# Reading the interface between a minibinder and a putative pre-16S rRNA nuclease

The starting design is a 71-residue, three-helix minibinder that lays its first two helices against a putative pre-16S rRNA nuclease from a Gammaproteobacteria bacterium. All structures here are predicted, and the binding outcomes are computed from them rather than measured.

Target sequence: MKSRERILGFDFGTARIGIAVGNTITCTAQPLAVVASGTGGPDWPGIEKIIGQWNPRTLIVGLPISLCGDETPSSEKARRFARQLGNRTGLEVQLVDERLTTREATDIIARNTASGMNGRRNPPPVDSVAAQLILETYFEEFGDPACA

Starting binder: DDDEHAEKVIRRLVILFRRWRRQGISLEEIFEKLSDIVDFVVEDVAMLGGDAEDVAYRLEKFVFYLMEQAQ

Here is the predicted structure of the unmutated complex.
């Protein structure tokens, strides 16, 4: 088993956190899960269980910066989540600028929503698709040049 | 979607194959490397609840195709 070739991506939100798994050799990502992030904060037991199941080498957290590059309250919350994640897991955590994925995420979410309304398939939860896009952005910026 | 995922993996396998050929890595070693990657991908599909058998068949068939074309 080559577990050190996996990474996990996180789309942090105040209500829910989307999670995706990435393969650093193929530079591909797949939606994995959504966990709660409600009044009591992130579902840390759920997150830690997923990390234990997938044994990733690195954790990636999306950083929602404004299109002009300014930090926002959402940016601050994502940074806090990333720090907590690193403290709890002892794993390397990297932040990824979400600006380049916003239009693509909207398009994918729209397609998945339409499919789900038809009821013929169980599309992956929107937040886990957002986490998938975060990992795809990571691969384009920091992965093997062949990933670009 | 397992079909879309398999297609993305296939495109990456071609890129890796071409790179390793340019680096002078033997076809025998390239086959071993690609096979290991396929096993890794298939395991993840299974863990996610996807159709691991279908993905394995498609990826293994494609790897054999690459080896055949390289001879």
């Amino acid at each position: 088993m080559k577990s050190r070739e996996r990474i996990l991506g996180f789309d942090f939100g105040t209500a829910r956190i989307g999670i995706a798994v990435g393969n650093t050799i193929t530079c591909t990502a797949q939606p994995l899960a959504v966990v709660a992030s409600g009044t009591g904060g992130p579902d840390w037991p759920g997150i830690e269980k997923i990390i234990g199941q997938w044994n990733p080498r690195t954790l990636i957290v999306g950083l929602p910066i404004s299109l002009c590059g300014d930090e926002t309250p959402s940016s601050e919350k994502a940074r806090r989540f990333a720090r907590q994640l690193g403290n709890r897991t002892g794993l390397e955590v990297q932040l990824v600028d979400e600006r380049l994925t916003t239009r693509e995420a909207t398009d994918i979410i729209a397609r998945n929503t339409a499919s789900g309304m038809n009821g013929r398939r169980n599309p992956p939860p929107v937040d886990s698709v957002a986490a998938q896009l975060i990992l795809e952005t990571y691969f384009e910026e920091f992965g093997d040049p062949a990933c670009a | 979607d397992d079909d879309e995922h398999a297609e993305k993996v296939i495109r990456r396998l071609v890129i890796l194959f071409r790179r390793w050929r340019r680096q002078g890595i033997s076809l025998e070693e390239i086959f071993e490397k690609l096979s290991d990657i396929v096993d890794f991908v298939v395991e993840d599909v299974a863990m996610l609840g996807g159709d691991a058998e279908d993905v394995a068949y498609r990826l293994e068939k494609f790897v054999f195709y690459l080896m055949e074309q390289a001879q």

On binder helix 1, H5 hydrogen-bonds to target Q30, while K8 and R19 form salt bridges with target E136 and D144. R12 hydrogen-bonds to the backbone of target T26, A146 and C147, and I15 rests on target A146.

On binder helix 2, I37 touches target I25, and F40 lies across target E5, R6, N23 and I25. D36 pairs with target K2, and both E43 and D44 with target R6. D44, M47 and L48 meet target W54, with L48 also reaching target V21, Q30 and L32.

All mutations are in the binder. Each variant is built on and compared with the reference, meaning the best design so far.

## 1. H5->F, K8->S, F40->R, E43->N

The variant with H5->F, K8->S, F40->R and E43->N is dropped, as it is predicted to bind much worse. No reliable pose emerges. Phenylalanine cannot reproduce H5's hydrogen bond to target Q30, and the neutral replacements for K8 and E43 forfeit salt bridges to target E136 and R6. R40 would also put a positive charge beside target R6. Any of these could contribute.

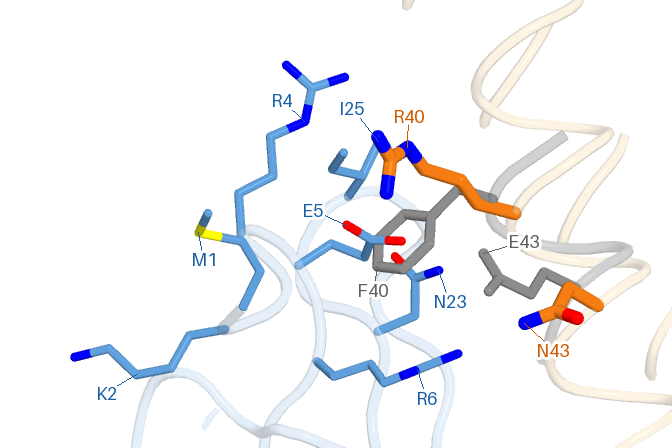
F40->R and E43->N near target E5, R6, N23 and I25, with old side chains in gray, new ones in orange and target residues in blue. Each close-up shows one of several predicted models, with close polar atoms joined by dashes; the text follows the consensus of the predictions, so the two can differ.

## 2. L16->K, R19->W, F40->M, L48->I

The variant carrying L16->K, R19->W, F40->M and L48->I is expected to bind more weakly than the reference. Its placement is uncertain, so only the old contacts guide us. L16 merely grazes target I25, but R19 supplies a salt bridge to target D144 that tryptophan cannot. F40 and L48 each lie against several target residues, and even nonpolar replacements change their shapes.

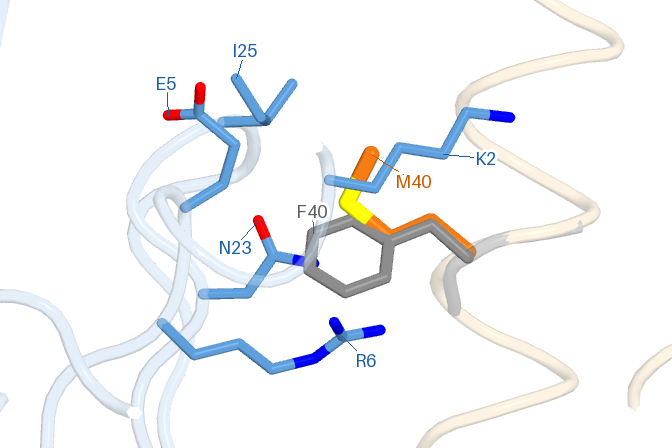
F40->M beside target E5, R6, N23 and I25.

## 3. R19->M, L48->Y

R19->M with L48->Y makes predicted binding far weaker. The binder has no dependable pose. Methionine lacks the charge that pairs with target D144, and tyrosine brings a bulky ring and a hydroxyl to the patch formed by target V21, Q30, L32 and W54. Lost charge pairing and crowding are both plausible causes.

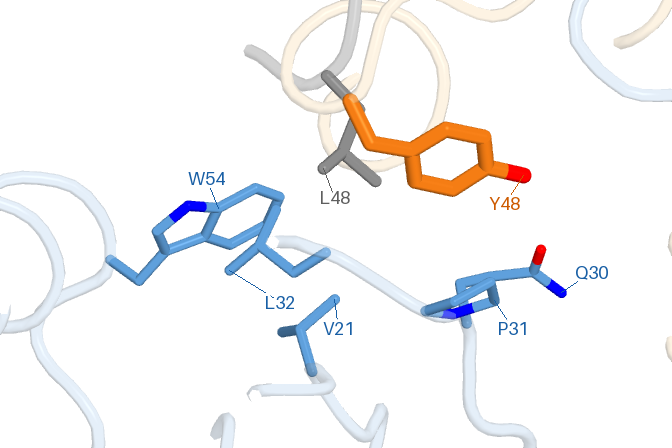
L48->Y among target V21, Q30, L32 and W54.

## 4. F40->M, A46->S

Computationally, the binder carrying F40->M and A46->S binds comparably to the reference, which stays in place. M40 keeps target E5 and I25, gives up target R6 and N23, and picks up target K2. Position 46 has no lasting contact before or after. A flexible nonpolar chain can apparently stand in for the ring here.

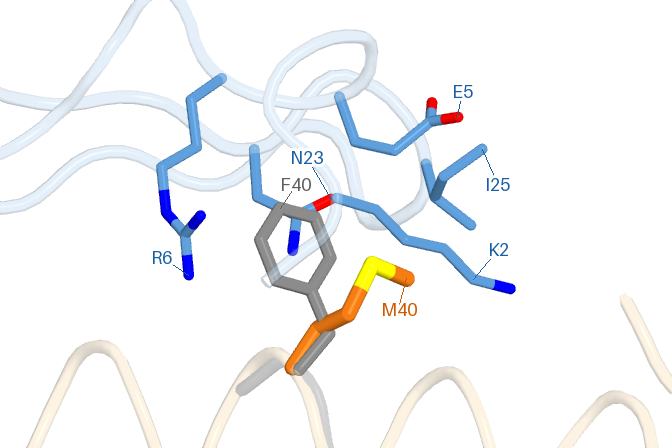
F40->M with target K2, E5, R6, N23 and I25.

## 5. R12->Q, L48->R

Per the model, R12->Q with L48->R probably lowers affinity sharply. No trustworthy pose remains. Glutamine is shorter than arginine and uncharged, so it may miss the target backbone at T26, A146 and C147. Arginine at 48 would push a charge into the largely nonpolar patch around target V21, L32 and W54.

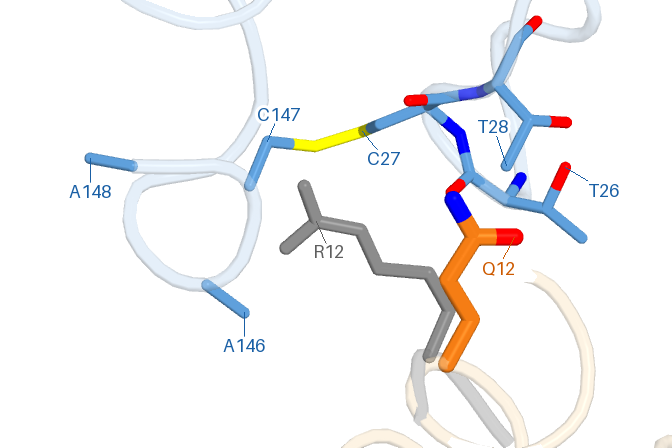
R12->Q near target T26, A146 and C147, with the variant laid onto the earlier design's pose.

## 6. E7->R, F40->M

Predicted affinity after E7->R and F40->M stands level with the reference, and neither is kept. Position 7 stays off the interface despite its charge reversal. M40 holds target E5, N23 and I25 but loses target R6, while binder H5 gains contact with target T28. Methionine again looks tolerable without offering an advantage.

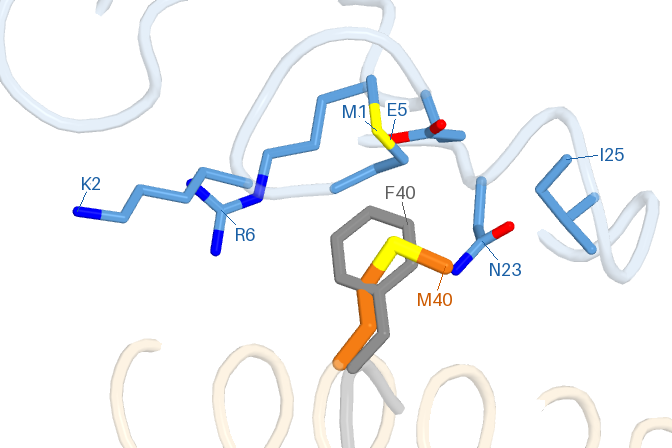
F40->M against target E5, R6, N23 and I25.

## 7. D2->Q, S35->T

The D2->Q, S35->T variant is predicted to bind better and becomes the reference. Neither position, on helices 1 and 2 respectively, makes a steady contact in either form. Elsewhere, binder D44 gains packing against target R6, while R12 loses its hydrogen bond to target A146 and its packing on C147. These shifts do not clearly explain the gain.

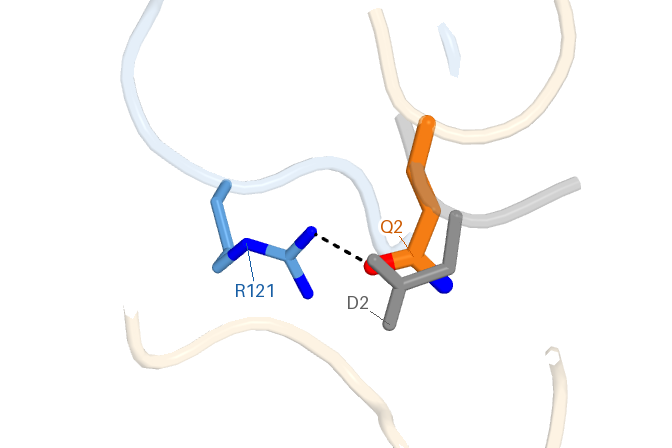
D2->Q with target R121.

## 8. R12->S, K33->Q

The variant with R12->S and K33->Q is expected to bind much more weakly than the reference. It has no convincing pose. In the reference, R12 now hydrogen-bonds to the backbone of target I25, lies against T26 and forms a salt bridge with D144. Serine has neither the reach nor the charge for this. Since binder K33 has no regular partner, R12->S is the likelier cause, though it is not tested alone.

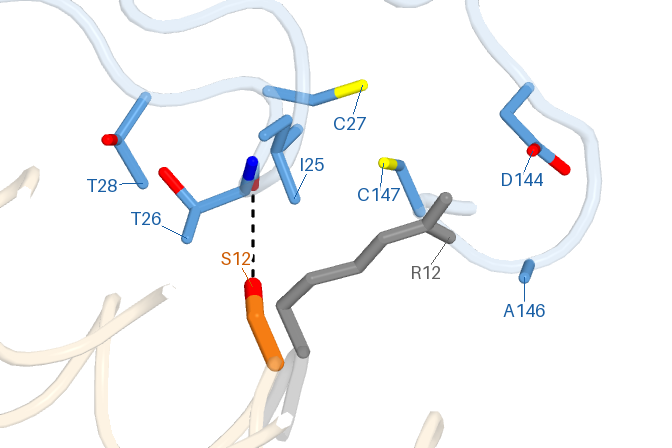
R12->S near target I25, T26 and D144.

## 9. D1->S, I15->V

D1->S with I15->V makes predicted binding stronger, and both are carried forward. At the binder's N-terminus, D1 brushes target N112 and R120, whereas S1 brushes only N112. The smaller V15 retains just a faint contact with target A146, and binder H5 gains a hydrogen bond to target T28. That bond may help, and close packing at position 15 seems dispensable.

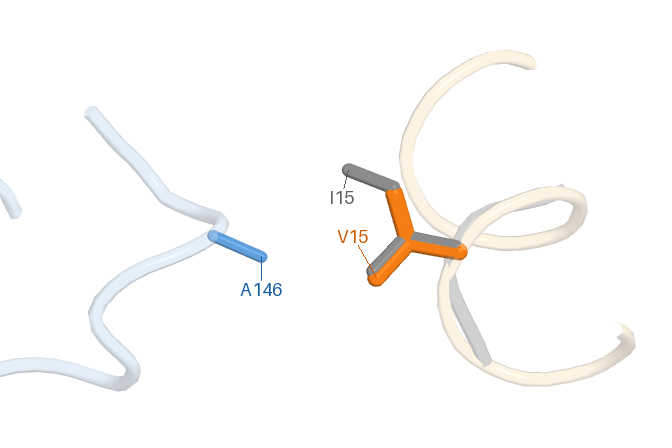
I15->V beside target A146.

## 10. E53->A, F62->R

Computationally, the binder carrying E53->A and F62->R compares favorably with the reference and replaces it. Both positions are on helix 3, with no persistent target contact before or after, so contacts offer no explanation. The pair makes the binder less negative, and alanine favors helices, so an indirect effect is possible.

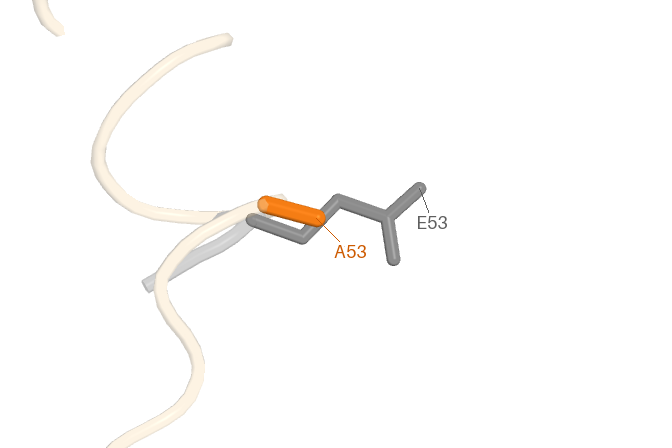
E53->A, with no target residue close enough to be drawn.

## 11. E4->L, F40->H, V41->Y, L48->H

Per the model, E4->L, F40->H, V41->Y and L48->H together probably cut affinity severely. The binder cannot be placed reliably. Binder E4 has no steady partner, but the histidines put polar rings at two hydrophobic packing positions. Tyrosine also adds bulk where V41 only skims target N23 and T26. The helix 2 face may no longer fit.

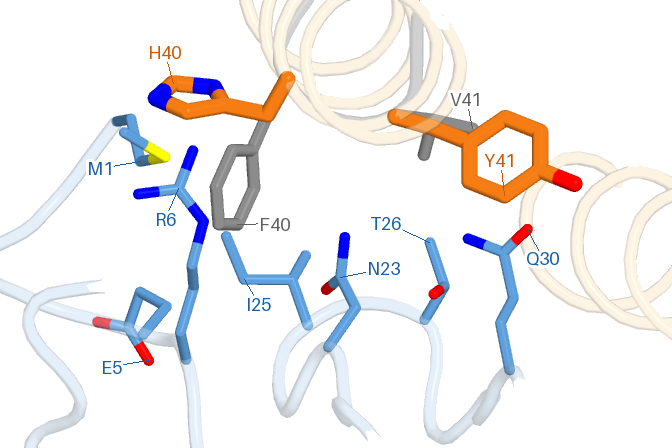
F40->H and V41->Y near target R6, N23, I25 and T26, with the variant laid onto the earlier design's pose.

## 12. F40->M, A56->S

Predicted affinity after F40->M and A56->S falls below that of the reference. M40 now touches only target I25, losing E5, R6 and N23, while position 56 on helix 3 stays clear of the target. Methionine keeps more contacts in variants 4 and 6, so it may be an inconsistent substitute for the broad ring. Serine could also weaken helix 3.

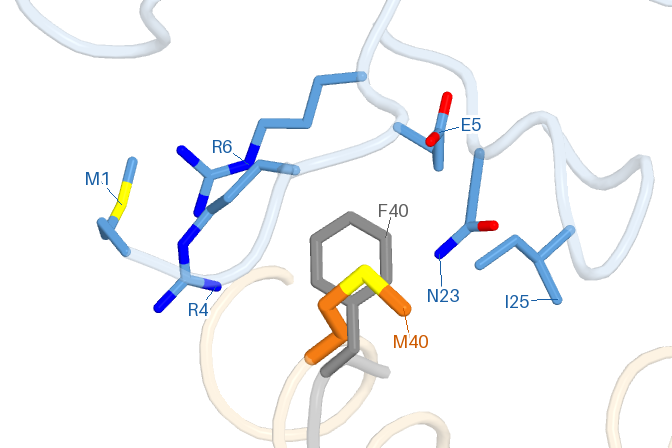
F40->M beside target E5, R6, N23 and I25.

## 13. R12->I, R19->K

The R12->I, R19->K variant is dropped, with far worse predicted binding. No credible pose is found. R12's contacts vary between predictions, and here the reference shows only packing on target T26. Isoleucine nevertheless rules out the side-chain hydrogen bonds seen earlier. Lysine keeps the charge at 19 but may reach target D144 less well than arginine does.

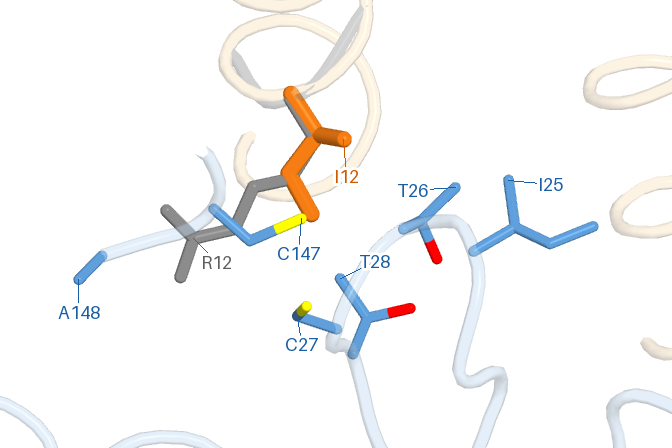
R12->I near target I25, T26 and C147, with the variant laid onto the earlier design's pose.

## 14. V9->L, D44->I

The variant carrying V9->L and D44->I is expected to bind far more weakly than the reference. The binder also adopts a different pose. V9 originally sits on target T26 and T28, and D44 pairs with target R6 while resting on W54. Now L9 grazes target L67, R99 and L100, and I44 lies on L67. Crowding at 9 or the missing salt bridge at 44 may disfavor the original site.

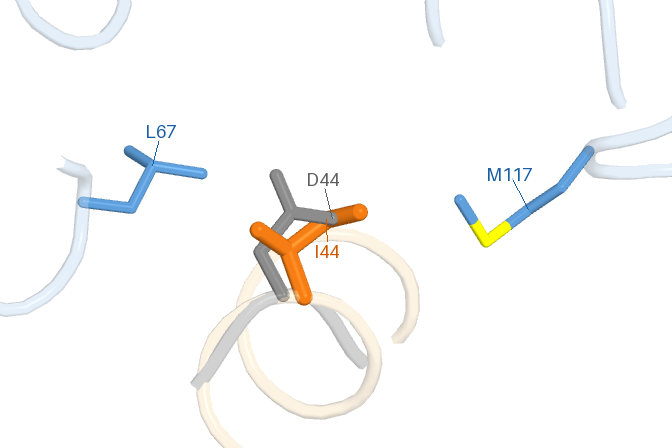
D44->I near target L67 and M117, with the old binder laid onto the new pose.

## 15. E4->V, K8->R, V41->T, V45->T

Together, E4->V, K8->R, V41->T and V45->T make predicted binding weaker. R8 keeps the salt bridge to target E136 and adds a hydrogen bond to the backbone of C27, while position 4 remains unengaged. The more polar threonines lose the valines' light contacts, with target N23 and T26 at position 41 and Q30 at 45. Binder V9 loses target T28, and F40 trades target E5 and R6 for T26. The lost packing may outweigh the added bond.

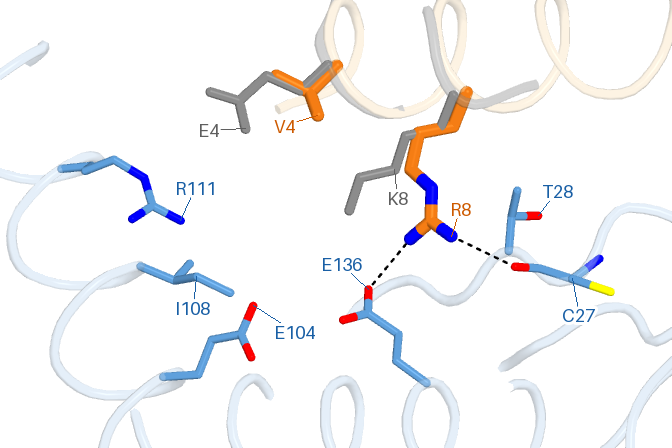
K8->R and E4->V near target C27, T28 and E136.

## 16. E4->D, A6->V, I25->A, D36->A

Computationally, the binder carrying E4->D, A6->V, I25->A and D36->A outperforms the reference, and all four are kept. Binder positions 4 and 6 on helix 1, and 25 in a loop, make no steady contacts. D36 by now only brushes target M1, as does A36. Binder H5 even loses its hydrogen bond to target Q30, so the contacts leave this gain unexplained.

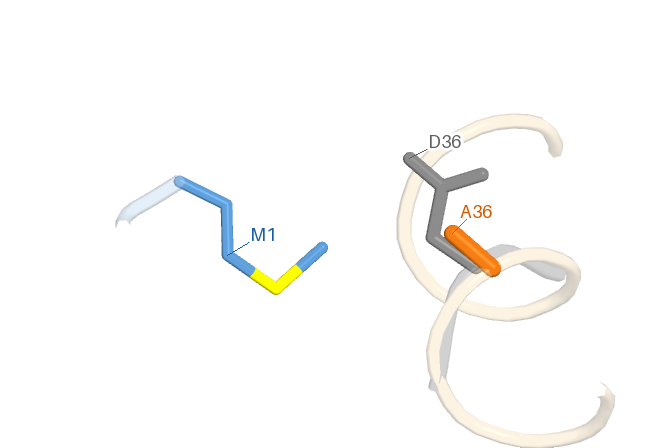
D36->A beside target M1.

## The final design and what the target wants

Variant 16 is the best design overall, with a confidently modelled interface and far better predicted binding than the start. It carries D1->S, D2->Q, E4->D, A6->V, I15->V, I25->A, S35->T, D36->A, E53->A and F62->R.

Final binder: SQDDHVEKVIRRLVVLFRRWRRQGASLEEIFEKLTAIVDFVVEDVAMLGGDAADVAYRLEKRVFYLMEQAQ

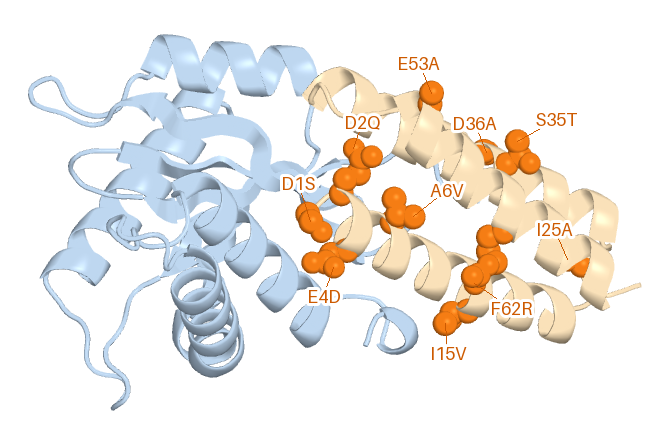
The final complex, with the target in pale blue, the binder in pale orange and side chains that differ from the start as orange spheres.

On binder helix 1, the predictions favor positive side chains facing the target's acids: K8 for E136, and R12 and R19 for D144. Every variant replacing either arginine fares worse, although each includes other mutations. H5 supplies a hydrogen bond to target T28, and a compact V9 fits against target T26 and T28.

On helix 2, they favor acidic side chains, with E43 facing target R4 and R6 and D44 facing R6, amid hydrophobic packing. I37 meets target I25, and M47 meets target W54. F40 spreads across target R4, E5, R6, N23 and I25, where methionine is at best a neutral substitute. L48 fits against target V21, Q30, L32 and W54, and no variant replacing it holds a reliable pose.

With the caution that mutations always come in groups, the predictions argue against polar or charged residues at 40 and 48, reshaping L48, and removing the central salt bridges. The gains come from the edges of the interface and beyond. Each improving variant removes an acidic residue there, which suggests, without proving it, that less peripheral negative charge helps when the central contacts are preserved.